# Designing a minibinder for the thioesterase THEM4

The target is acyl-coenzyme A thioesterase THEM4 from an unclassified Pseudofrankia.

Target sequence: MCGGCQTAERCRLGIETEQLVDGGVVYTLTCPWESEGGPRVAHGGWTAGVLDEVVGHVPLLHGQLAVTGQLAVRFVKPVPVGWPLRATARLTGREGRRWHVEAELTLASTGALLAAAQAVLVARDVDHFARHEAWLAEQDQSARASGDQSAPDGREEERG

Starting binder: MVEFTVEFRSRALALDAVRVLRRVFGVPVRLEIEGNPDSDDPGNIYYVIFAIPEDQELLLRMLVRRHYRGRYRLYRHRRHHQ

Computed backbone of the complex, before any changes:
């Protein structure tokens, strides 16, 4: 979701760097003020979104497409808006198509635990995503009753 | 096999991509630099070039989107018939 942020300098989740480390991945990040939920405290949805992002990164680094099947978040301490944070995730186990990943969100300055997550990412193949796209295209056509179309004729849109 | 190029404006990101793509896809990855290869000149462009099976294209796109967050451009090259 957030991997395609529009502003070149800034991710909507406030993620600044991503680093592959032994066993997982580490983000440096800062909660933007737009994600405030209480006075100077990050909205719980922001915290969950960051934890989902970092756990979902792990299967990709192992060459596996996956989607989040479960995400359980524990909110341990208030997450301060505007302060440097770290999010870390690591693979903790695999069973069949299920990838078990754990993550933590900590204050960069002290290492204090602010939130944690346990996730199950479910391995998928490319057909999973293609079927979803096909279904969406069919719904769009039905809803429009036709319409034209941005057809390719125009020019280019082709990006891929 | 389909050839791809990931373009960066940062040498650090390009070198990281060489390492990450080799690890994830297990293929040869090379780096080409447009500009001055001996410095981090702001005008330099770094091209990370490799080939993977076509059915791994989605994985590549999701990986770079997550790991490089808009600091790259990705190009898919057409097959050459010769």
């Amino acid at each position: 979701m957030c991997g395609g942020c529009q502003t070149a300098e800034r991710c909507r989740l406030g993620i600044e760097t991503e680093q592959l480390v032994d066993g997982g991945v580490v983000y440096t990040l800062t909660c933007p003020w737009e994600s405030e939920g209480g006075p100077r405290v990050a909205h719980g949805g922001w915290t969950a979104g960051v934890l989902d992002e970092v756990v979902g990164h792990v299967p990709l680094l192992h060459g596996q497409l996956a989607v989040t099947g479960q995400l359980a978040v524990r909110f341990v301490k208030p997450v301060p808006v505007g302060w440097p944070l770290r999010a870390t995730a690591r693979l903790t186990g695999r069973e069949g198509r299920r990838w078990h990943v754990e993550a933590e969100l900590t204050l960069a300055s002290t290492g204090a635990l602010l939130a944690a997550a346990q996730a199950v990412l479910v391995a998928r193949d490319v057909d999973h995503f293609a079927r979803h796209e096909a279904w969406l295209a069919e719904q769009d056509q039905s809803a429009r009753a036709s319409g034209d179309q941005s057809a390719p004729d125009g020019r280019e849109e082709e990006r891929g | 096999m389909v050839e791809f190029t990931v373009e960066f404006r940062s040498r650090a990101l390009a070198l990281d991509a060489v390492r990450v793509l080799r690890r994830v896809f297990g293929v040869p990855v090379r780096l080409e630099i447009e500009g001055n290869p001996d410095s981090d000149d702001p005008g330099n462009i770094y091209y990370v070039i490799f080939a993977i099976p076509e059915d791994q294209e989605l994985l590549l796109r999701m990986l770079v989107r997550r790991h490089y967050r808009g600091r790259y451009r990705l190009y898919r090259h057409r097959r050459h018939h010769q």

Every structure and every shift in binding described here is computed, not measured.

## 1. Binder positions 18, 19 and 67

Is predicted binding lower or higher with glutamine in place of both Val18 and Arg19, and arginine in place of His67?

Result: Lower than for the starting design, our first incumbent. His67, on the binder's second helix, nestles against the target's Glu18, Gln19, Leu20 and His57 and hydrogen-bonds to His57. Arginine only rests on His57, and neither glutamine holds a contact. The binder shifts, and its Arg65 gains a salt bridge to the target's Glu53, apparently too little compensation.

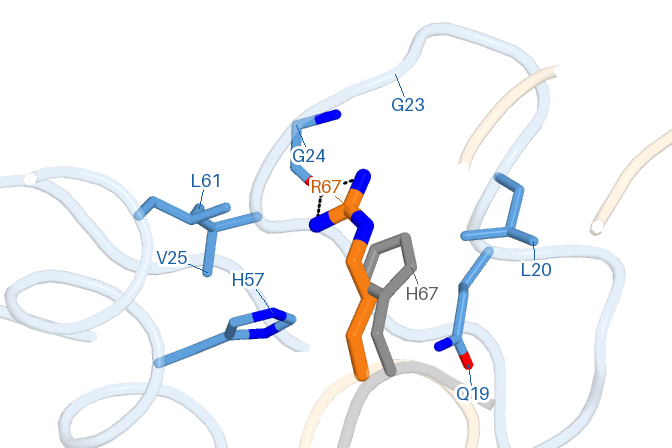
Arginine in place of His67 near the target's Gln19, Leu20 and His57, with the old side chain gray, the new one orange and target residues blue. The close-ups each come from a single predicted structure, whose polar contacts are dashed; the discussion ignores those that don't recur across predictions.

## 2. Binder positions 59 and 61

Do phenylalanine in place of Leu59 and methionine in place of Arg61 leave predicted binding better or worse than the incumbent's?

Result: Much worse. Leu59, also on the second helix, lies against the target's Leu60, Gly63 and Leu65. Phenylalanine keeps these and adds Gln64, but the binder's Leu58 loses the target's Leu65. The bulky ring may disturb its neighbour, though position 61, without steady contact either way, could also matter.

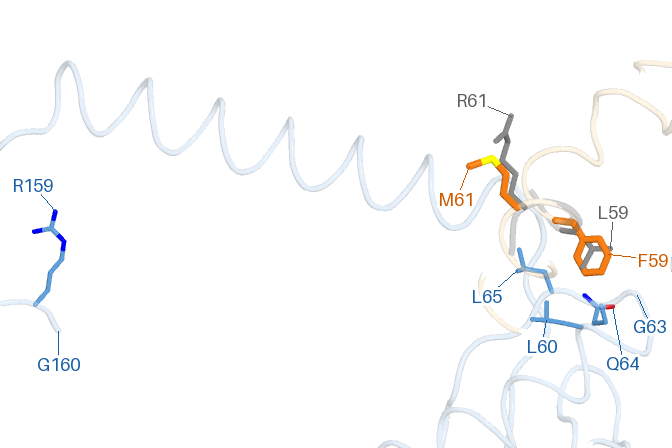
Phenylalanine in place of Leu59 and methionine in place of Arg61, with the target's Leu60, Gly63, Gln64 and Leu65.

## 3. Binder positions 36, 51 and 67

What do aspartate in place of both Asn36 and Ala51, and arginine in place of His67, do to predicted affinity?

Result: They reduce it. Positions 36 and 51, in a loop and a strand, stay clear of the target. Arg67 again keeps only a nonbonded touch on the target's His57, and the binder's Leu58 slips off the target's Val126. A long, flexible side chain seems a poor substitute for the compact histidine ring.

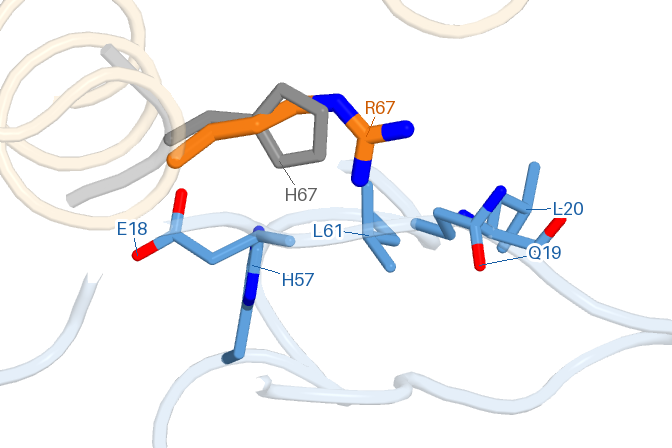
Arginine in place of His67, with the target's Glu18, Gln19, Leu20 and His57.

## 4. Binder positions 19, 51 and 67

Is binding predicted to be lower or higher with glutamate in place of Arg19, aspartate in place of Ala51 and arginine in place of His67?

Result: Lower. Glu19 gives up Arg19's faint touch on the target's Leu20, and Arg67 sheds the same contacts as before. Position 67 is the common thread in these losses, though it has not changed alone.

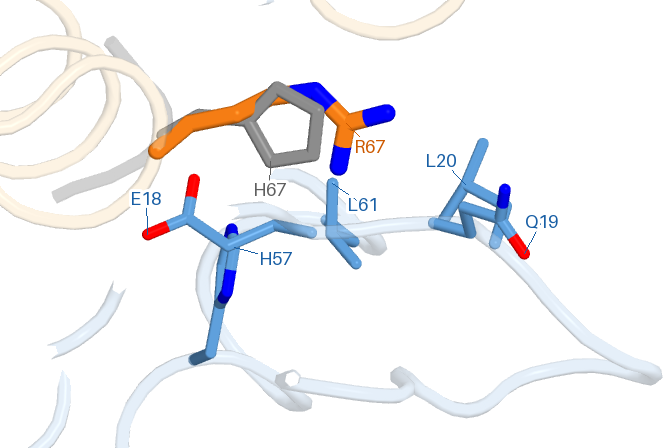
Arginine in place of His67, beside the target's Glu18, Leu20 and His57.

## 5. Binder positions 59, 62 and 71

With glutamine in place of Leu59, leucine in place of Met62 and histidine in place of Arg71, is predicted binding better or worse than the incumbent's?

Result: Far worse, with no reliable placement on the target. In the incumbent, Leu59 and Met62 cover the target's Leu60 and Leu65, while the loop residue Arg71 forms a salt bridge with the target's Glu18 and a hydrogen bond to its Glu16 backbone. Putting a polar group on a greasy patch and removing a positive charge could both hurt.

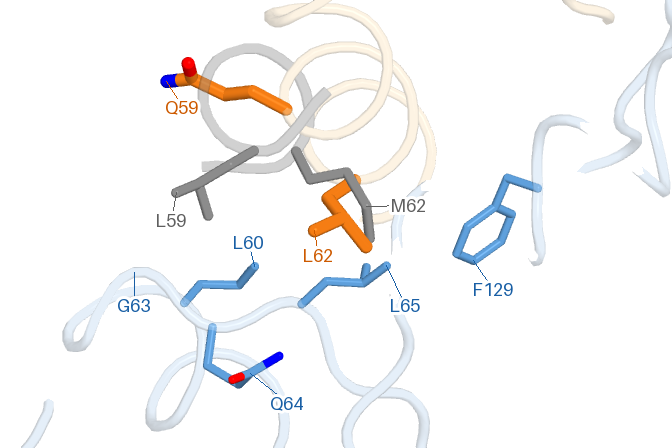
Glutamine in place of Leu59 and leucine in place of Met62, with the target's Leu60, Gly63 and Leu65.

## 6. Binder positions 19, 55 and 70

What happens to predicted affinity with phenylalanine in place of Arg19, valine in place of Asp55 and leucine in place of Gly70?

Result: It rises, and this mutant becomes the incumbent. Phe19, on the first helix, settles onto the target's Leu20, which arginine only grazed. In the loop, Leu70 leans on the target's Ala8 and Arg10, where glycine had no side chain to offer. Val55, like the aspartate, only brushes the target's Val126. Extra nonpolar contact plausibly explains the gain, but no one change can claim it.

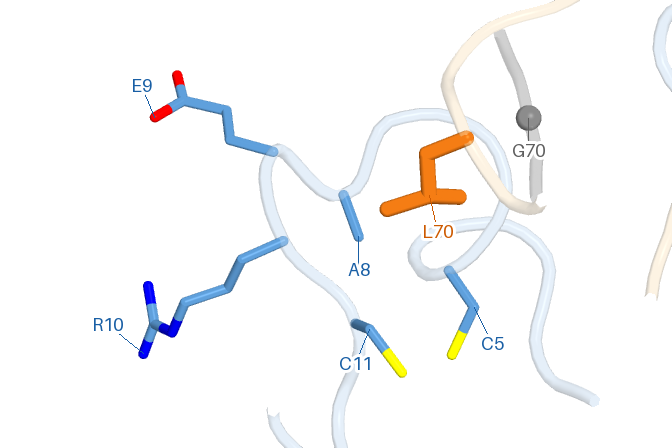
Leucine in place of Gly70, with the target's Ala8, Glu9 and Arg10.

## 7. Binder positions 67 and 70

Is predicted binding lower or higher with arginine in place of His67 and glycine in place of Leu70?

Result: Lower. Arg67 reaches the target's Glu18 and His57 but loses Gln19, Leu20 and the hydrogen bond. Gly70 only skims the target, and the binder's Leu63 parts from the target's Leu61. Either change could contribute.

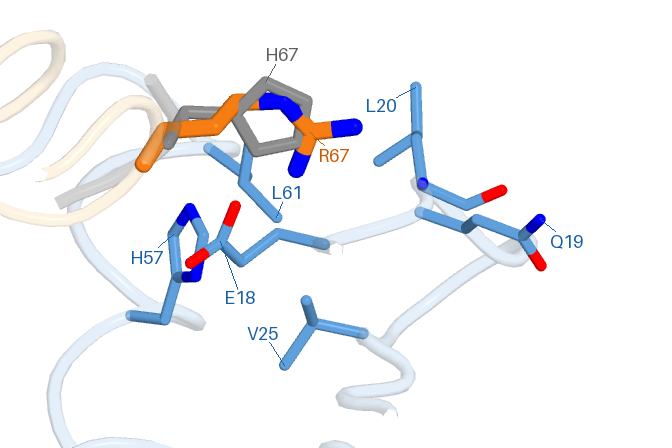
Arginine in place of His67, with the target's Glu18, Leu20, His57 and Leu61.

## 8. Binder positions 19 and 59

Do leucine in place of Phe19 and isoleucine in place of Leu59 make for better or worse predicted binding than the incumbent's?

Result: Much worse, conservative as both changes look. Leu19 no longer holds the target's Leu20, and Ile59 keeps the target's Gly63 and Leu65 but misses Leu60. Being hydrophobic is apparently not enough, and reach and shape may matter too.

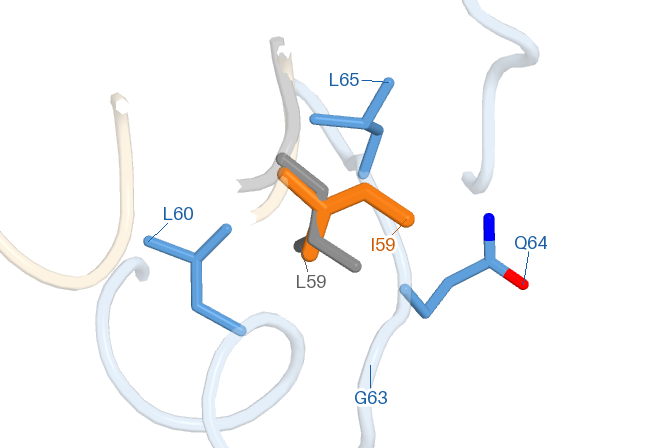
Isoleucine in place of Leu59, with the target's Leu60, Gly63 and Leu65.

## 9. Binder positions 66, 69 and 73

What do tyrosine in place of Arg66, leucine in place of Arg69 and asparagine in place of Arg73 do to predicted affinity?

Result: They reduce it sharply, and the binder's position becomes uncertain. In the incumbent, Arg66 pairs with the target's Glu53, while Arg69 bridges the target's Glu18 and Glu53 and hydrogen-bonds to its Tyr27. Neutral replacements cannot form those salt bridges. That probably outweighs any relief from removing Arg73's like charge near the target's Arg159.

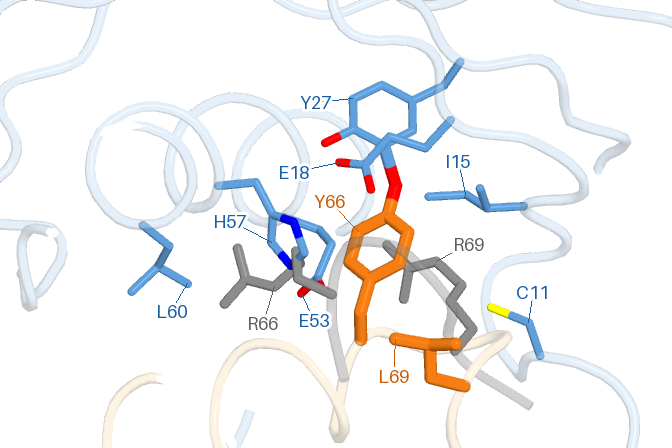
Tyrosine in place of Arg66 and leucine in place of Arg69, with the target's Glu18, Tyr27 and Glu53.

## 10. Binder positions 65 and 72

Is binding expected to be lower or higher with aspartate in place of Arg65 and phenylalanine in place of Tyr72?

Result: Neither; it is essentially the same, and the incumbent stays. Position 65 only brushes the start of the target chain, and position 72 has no steady contact. Even a charge reversal seems tolerable this far out.

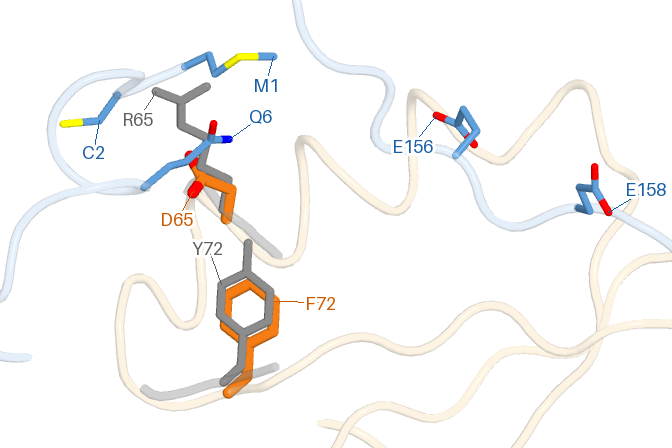
Aspartate in place of Arg65 and phenylalanine in place of Tyr72, with the target's Met1 and Cys2.

## 11. Binder positions 59, 66 and 70

Do valine in place of Leu59, lysine in place of Arg66 and phenylalanine in place of Leu70 leave predicted binding better or worse than the incumbent's?

Result: Neither; it looks about equal, and the changes are dropped. Lys66 preserves both the salt bridge and the backbone hydrogen bond to the target's Glu53, suggesting that either long, positive side chain serves. Phe70 makes only glancing contact. Val59 misses the target's Leu60 just as isoleucine did, so that lost contact alone is unlikely to explain mutant 8.

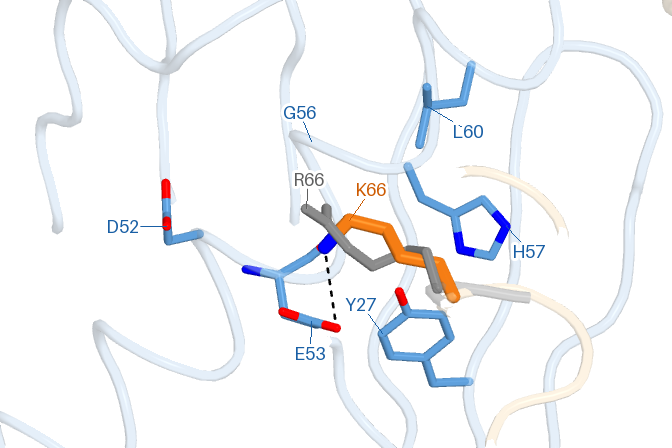
Lysine in place of Arg66, with the target's Glu53, Gly56, His57 and Leu60.

## 12. Binder positions 23, 69 and 71

How does predicted affinity respond to methionine in place of both Arg23 and Arg71, and glutamate in place of Arg69?

Result: It drops steeply, leaving no trustworthy model of the complex. The incumbent's Arg23 rests on the target's Leu20, and its Arg69 and Arg71 both pair with the target's Glu18. The mutant removes both of those positive partners and puts an acid where it would likely be repelled.

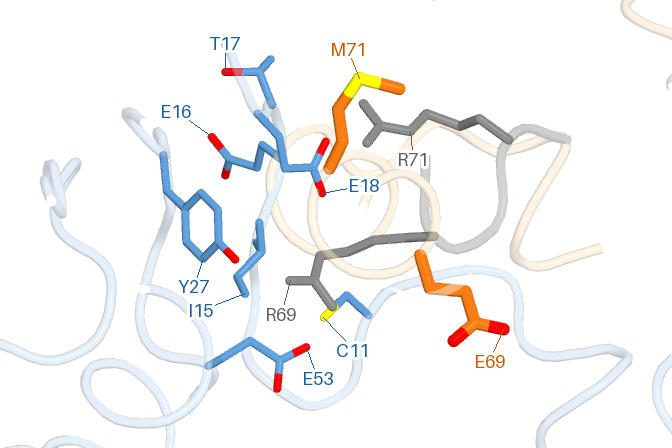
Glutamate in place of Arg69 and methionine in place of Arg71, overlaid on the earlier design's pose, with the target's Glu16, Glu18 and Glu53.

## 13. Binder positions 70 and 71

Is predicted binding lower or higher with serine in place of Leu70 and lysine in place of Arg71?

Result: Higher, making this the new incumbent. Lys71 keeps the salt bridge to the target's Glu18 and the hydrogen bond to its Glu16 backbone. Ser70 merely grazes the target's Ala8 and Glu9, so leucine's closer fit appears dispensable. The contacts do not explain the gain.

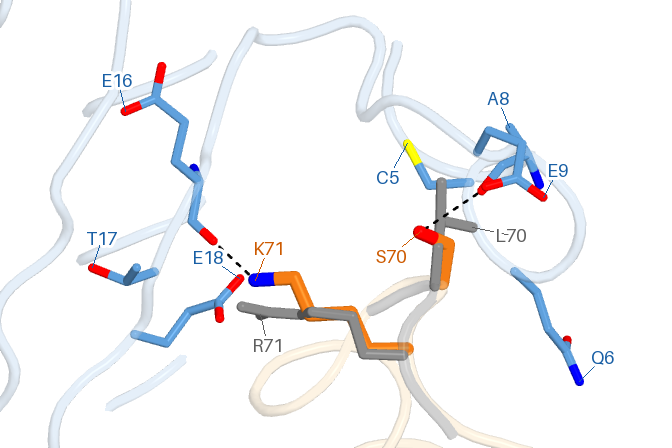
Serine in place of Leu70 and lysine in place of Arg71, with the target's Ala8, Glu9, Glu16 and Glu18.

## 14. Binder positions 51, 67 and 71

With aspartate in place of Ala51, and arginine in place of both His67 and Lys71, is predicted binding better or worse than the incumbent's?

Result: Far worse. Arg67 does hydrogen-bond to the target's His57 here, but loses Glu18, Gln19 and Leu20. The binder shifts: Arg71 misses the target's Glu16 backbone, and Arg69 loses its salt bridge to the target's Glu18. Since earlier incumbents carried Arg71, position 67 is the likelier cause, though Asp51 cannot be excluded.

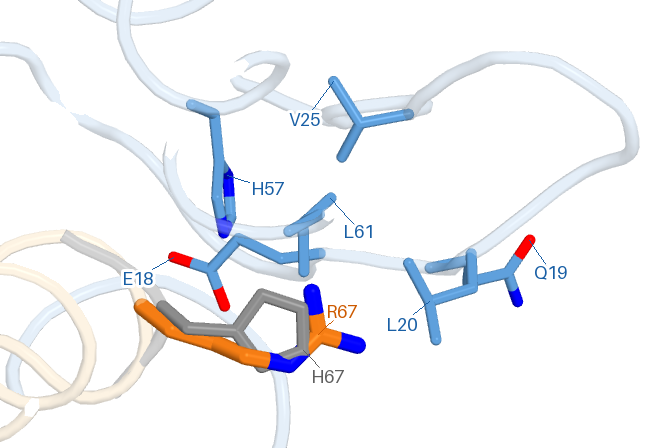
Arginine in place of His67, with the target's Glu18, Gln19, Leu20 and His57.

## 15. Binder positions 58 and 69

What do histidine in place of Leu58 and serine in place of Arg69 do to predicted affinity?

Result: They reduce it greatly, and the binder moves. His58 keeps the target's Leu65 and Phe129 but loses Val126. Ser69 hydrogen-bonds to the target's Glu18, yet is short and uncharged, giving up the salt bridges and the contacts with the target's Cys11, Ile15 and Tyr27.

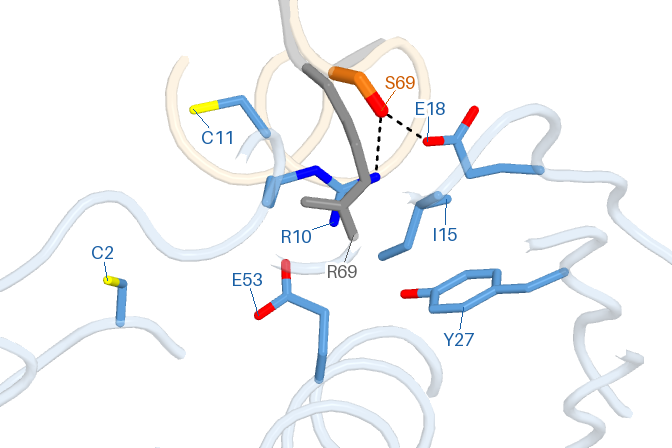
Serine in place of Arg69, with the target's Cys11, Ile15, Glu18, Tyr27 and Glu53.

## 16. Binder positions 58, 66 and 69

Is predicted binding lower or higher with arginine in place of Leu58 and glutamate in place of both Arg66 and Arg69?

Result: Much lower, and no dependable binding arrangement emerges. In the incumbent's geometry, the new acids would face the target's Glu18 and Glu53, and Arg58 would bring a charge to its nonpolar Leu65, Val126 and Phe129. Each is a plausible mismatch.

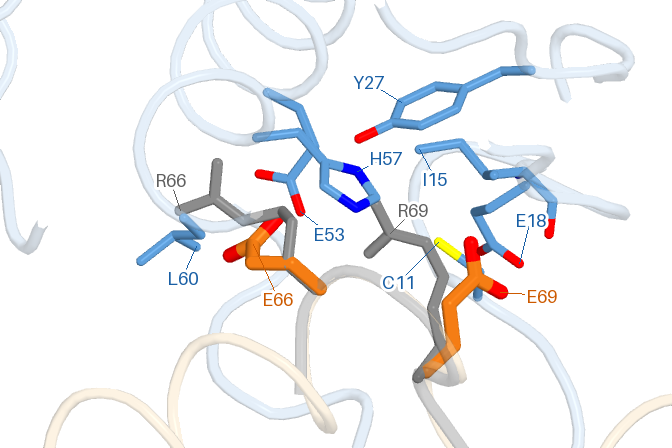
Glutamate in place of Arg66 and Arg69, overlaid on the earlier design's pose, with the target's Glu18, Glu53 and His57.

## 17. Binder positions 24 and 70

Do isoleucine in place of Val24 and glutamine in place of Ser70 leave predicted binding better or worse than the incumbent's?

Result: Neither; it is about level, so the incumbent stands. Ile24 sits on the target's Leu61 as valine did, and Gln70 adds hydrogen bonds to the backbone of the target's Arg10 and Cys11. Losses elsewhere may offset these: the binder's Leu59, Leu63 and Arg69 let go of the target's Leu60, Leu61 and Tyr27, respectively.

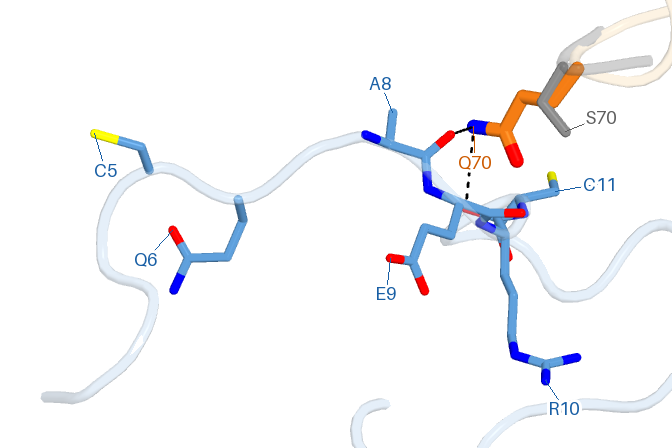
Glutamine in place of Ser70, with the target's Ala8, Arg10 and Cys11.

## 18. Binder positions 65 and 69

What do asparagine in place of Arg65 and glutamine in place of Arg69 do to predicted affinity?

Result: They reduce it sharply. Of arginine's whole network, Gln69 retains only a link to the target's Glu18, now a hydrogen bond without the salt bridge. Position 65 hardly meets the target and tolerated aspartate in mutant 10, so losing Arg69 is the probable cause.

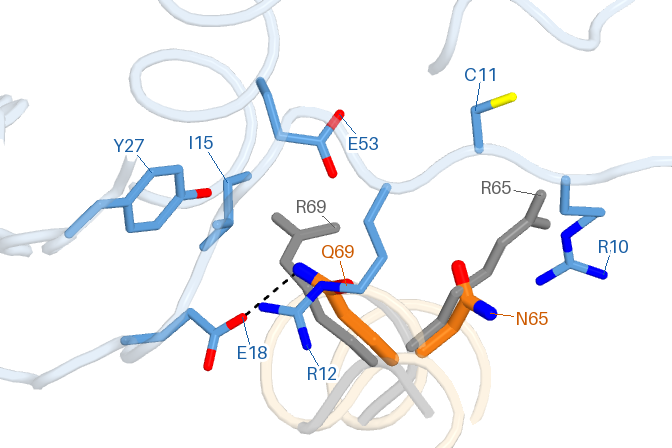
Glutamine in place of Arg69 and asparagine in place of Arg65, with the target's Ile15, Glu18, Tyr27 and Glu53.

## What this target wants from a binder

The best design by prediction is mutant 13, which has a confidently modelled interface and differs from the start by Phe19, Val55, Ser70 and Lys71.

Final binder: MVEFTVEFRSRALALDAVFVLRRVFGVPVRLEIEGNPDSDDPGNIYYVIFAIPEVQELLLRMLVRRHYRSKYRLYRHRRHHQ

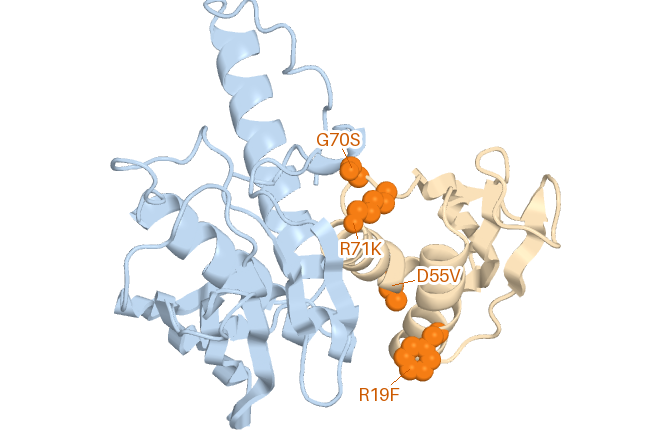
The whole final complex, with the target pale blue, the binder pale orange and side chains that differ from the start as orange spheres.

The predictions favor nonpolar cover for the target's Leu60, Leu61, Leu65, Val126 and Phe129, supplied by the binder's Leu58, Leu59, Met62, Leu63 and Val24, with Phe19 on the target's Leu20. Mutants with polar residues at 58 or 59 fare badly, as do those with phenylalanine or isoleucine at 59, though a mutant with valine there holds level.

They also favor positive charge facing the target's Glu18 and Glu53: arginine at binder position 69, and arginine or lysine at 66 and 71. Between them, histidine at 67 fits against the target's His57 and nearby strand. Binder positions 65, 70 and 72 appear more forgiving.

Although these changes always come in combination, the predictions consistently argue against replacing Arg69, putting arginine in place of His67, or pointing acidic side chains at the target's Glu18 and Glu53.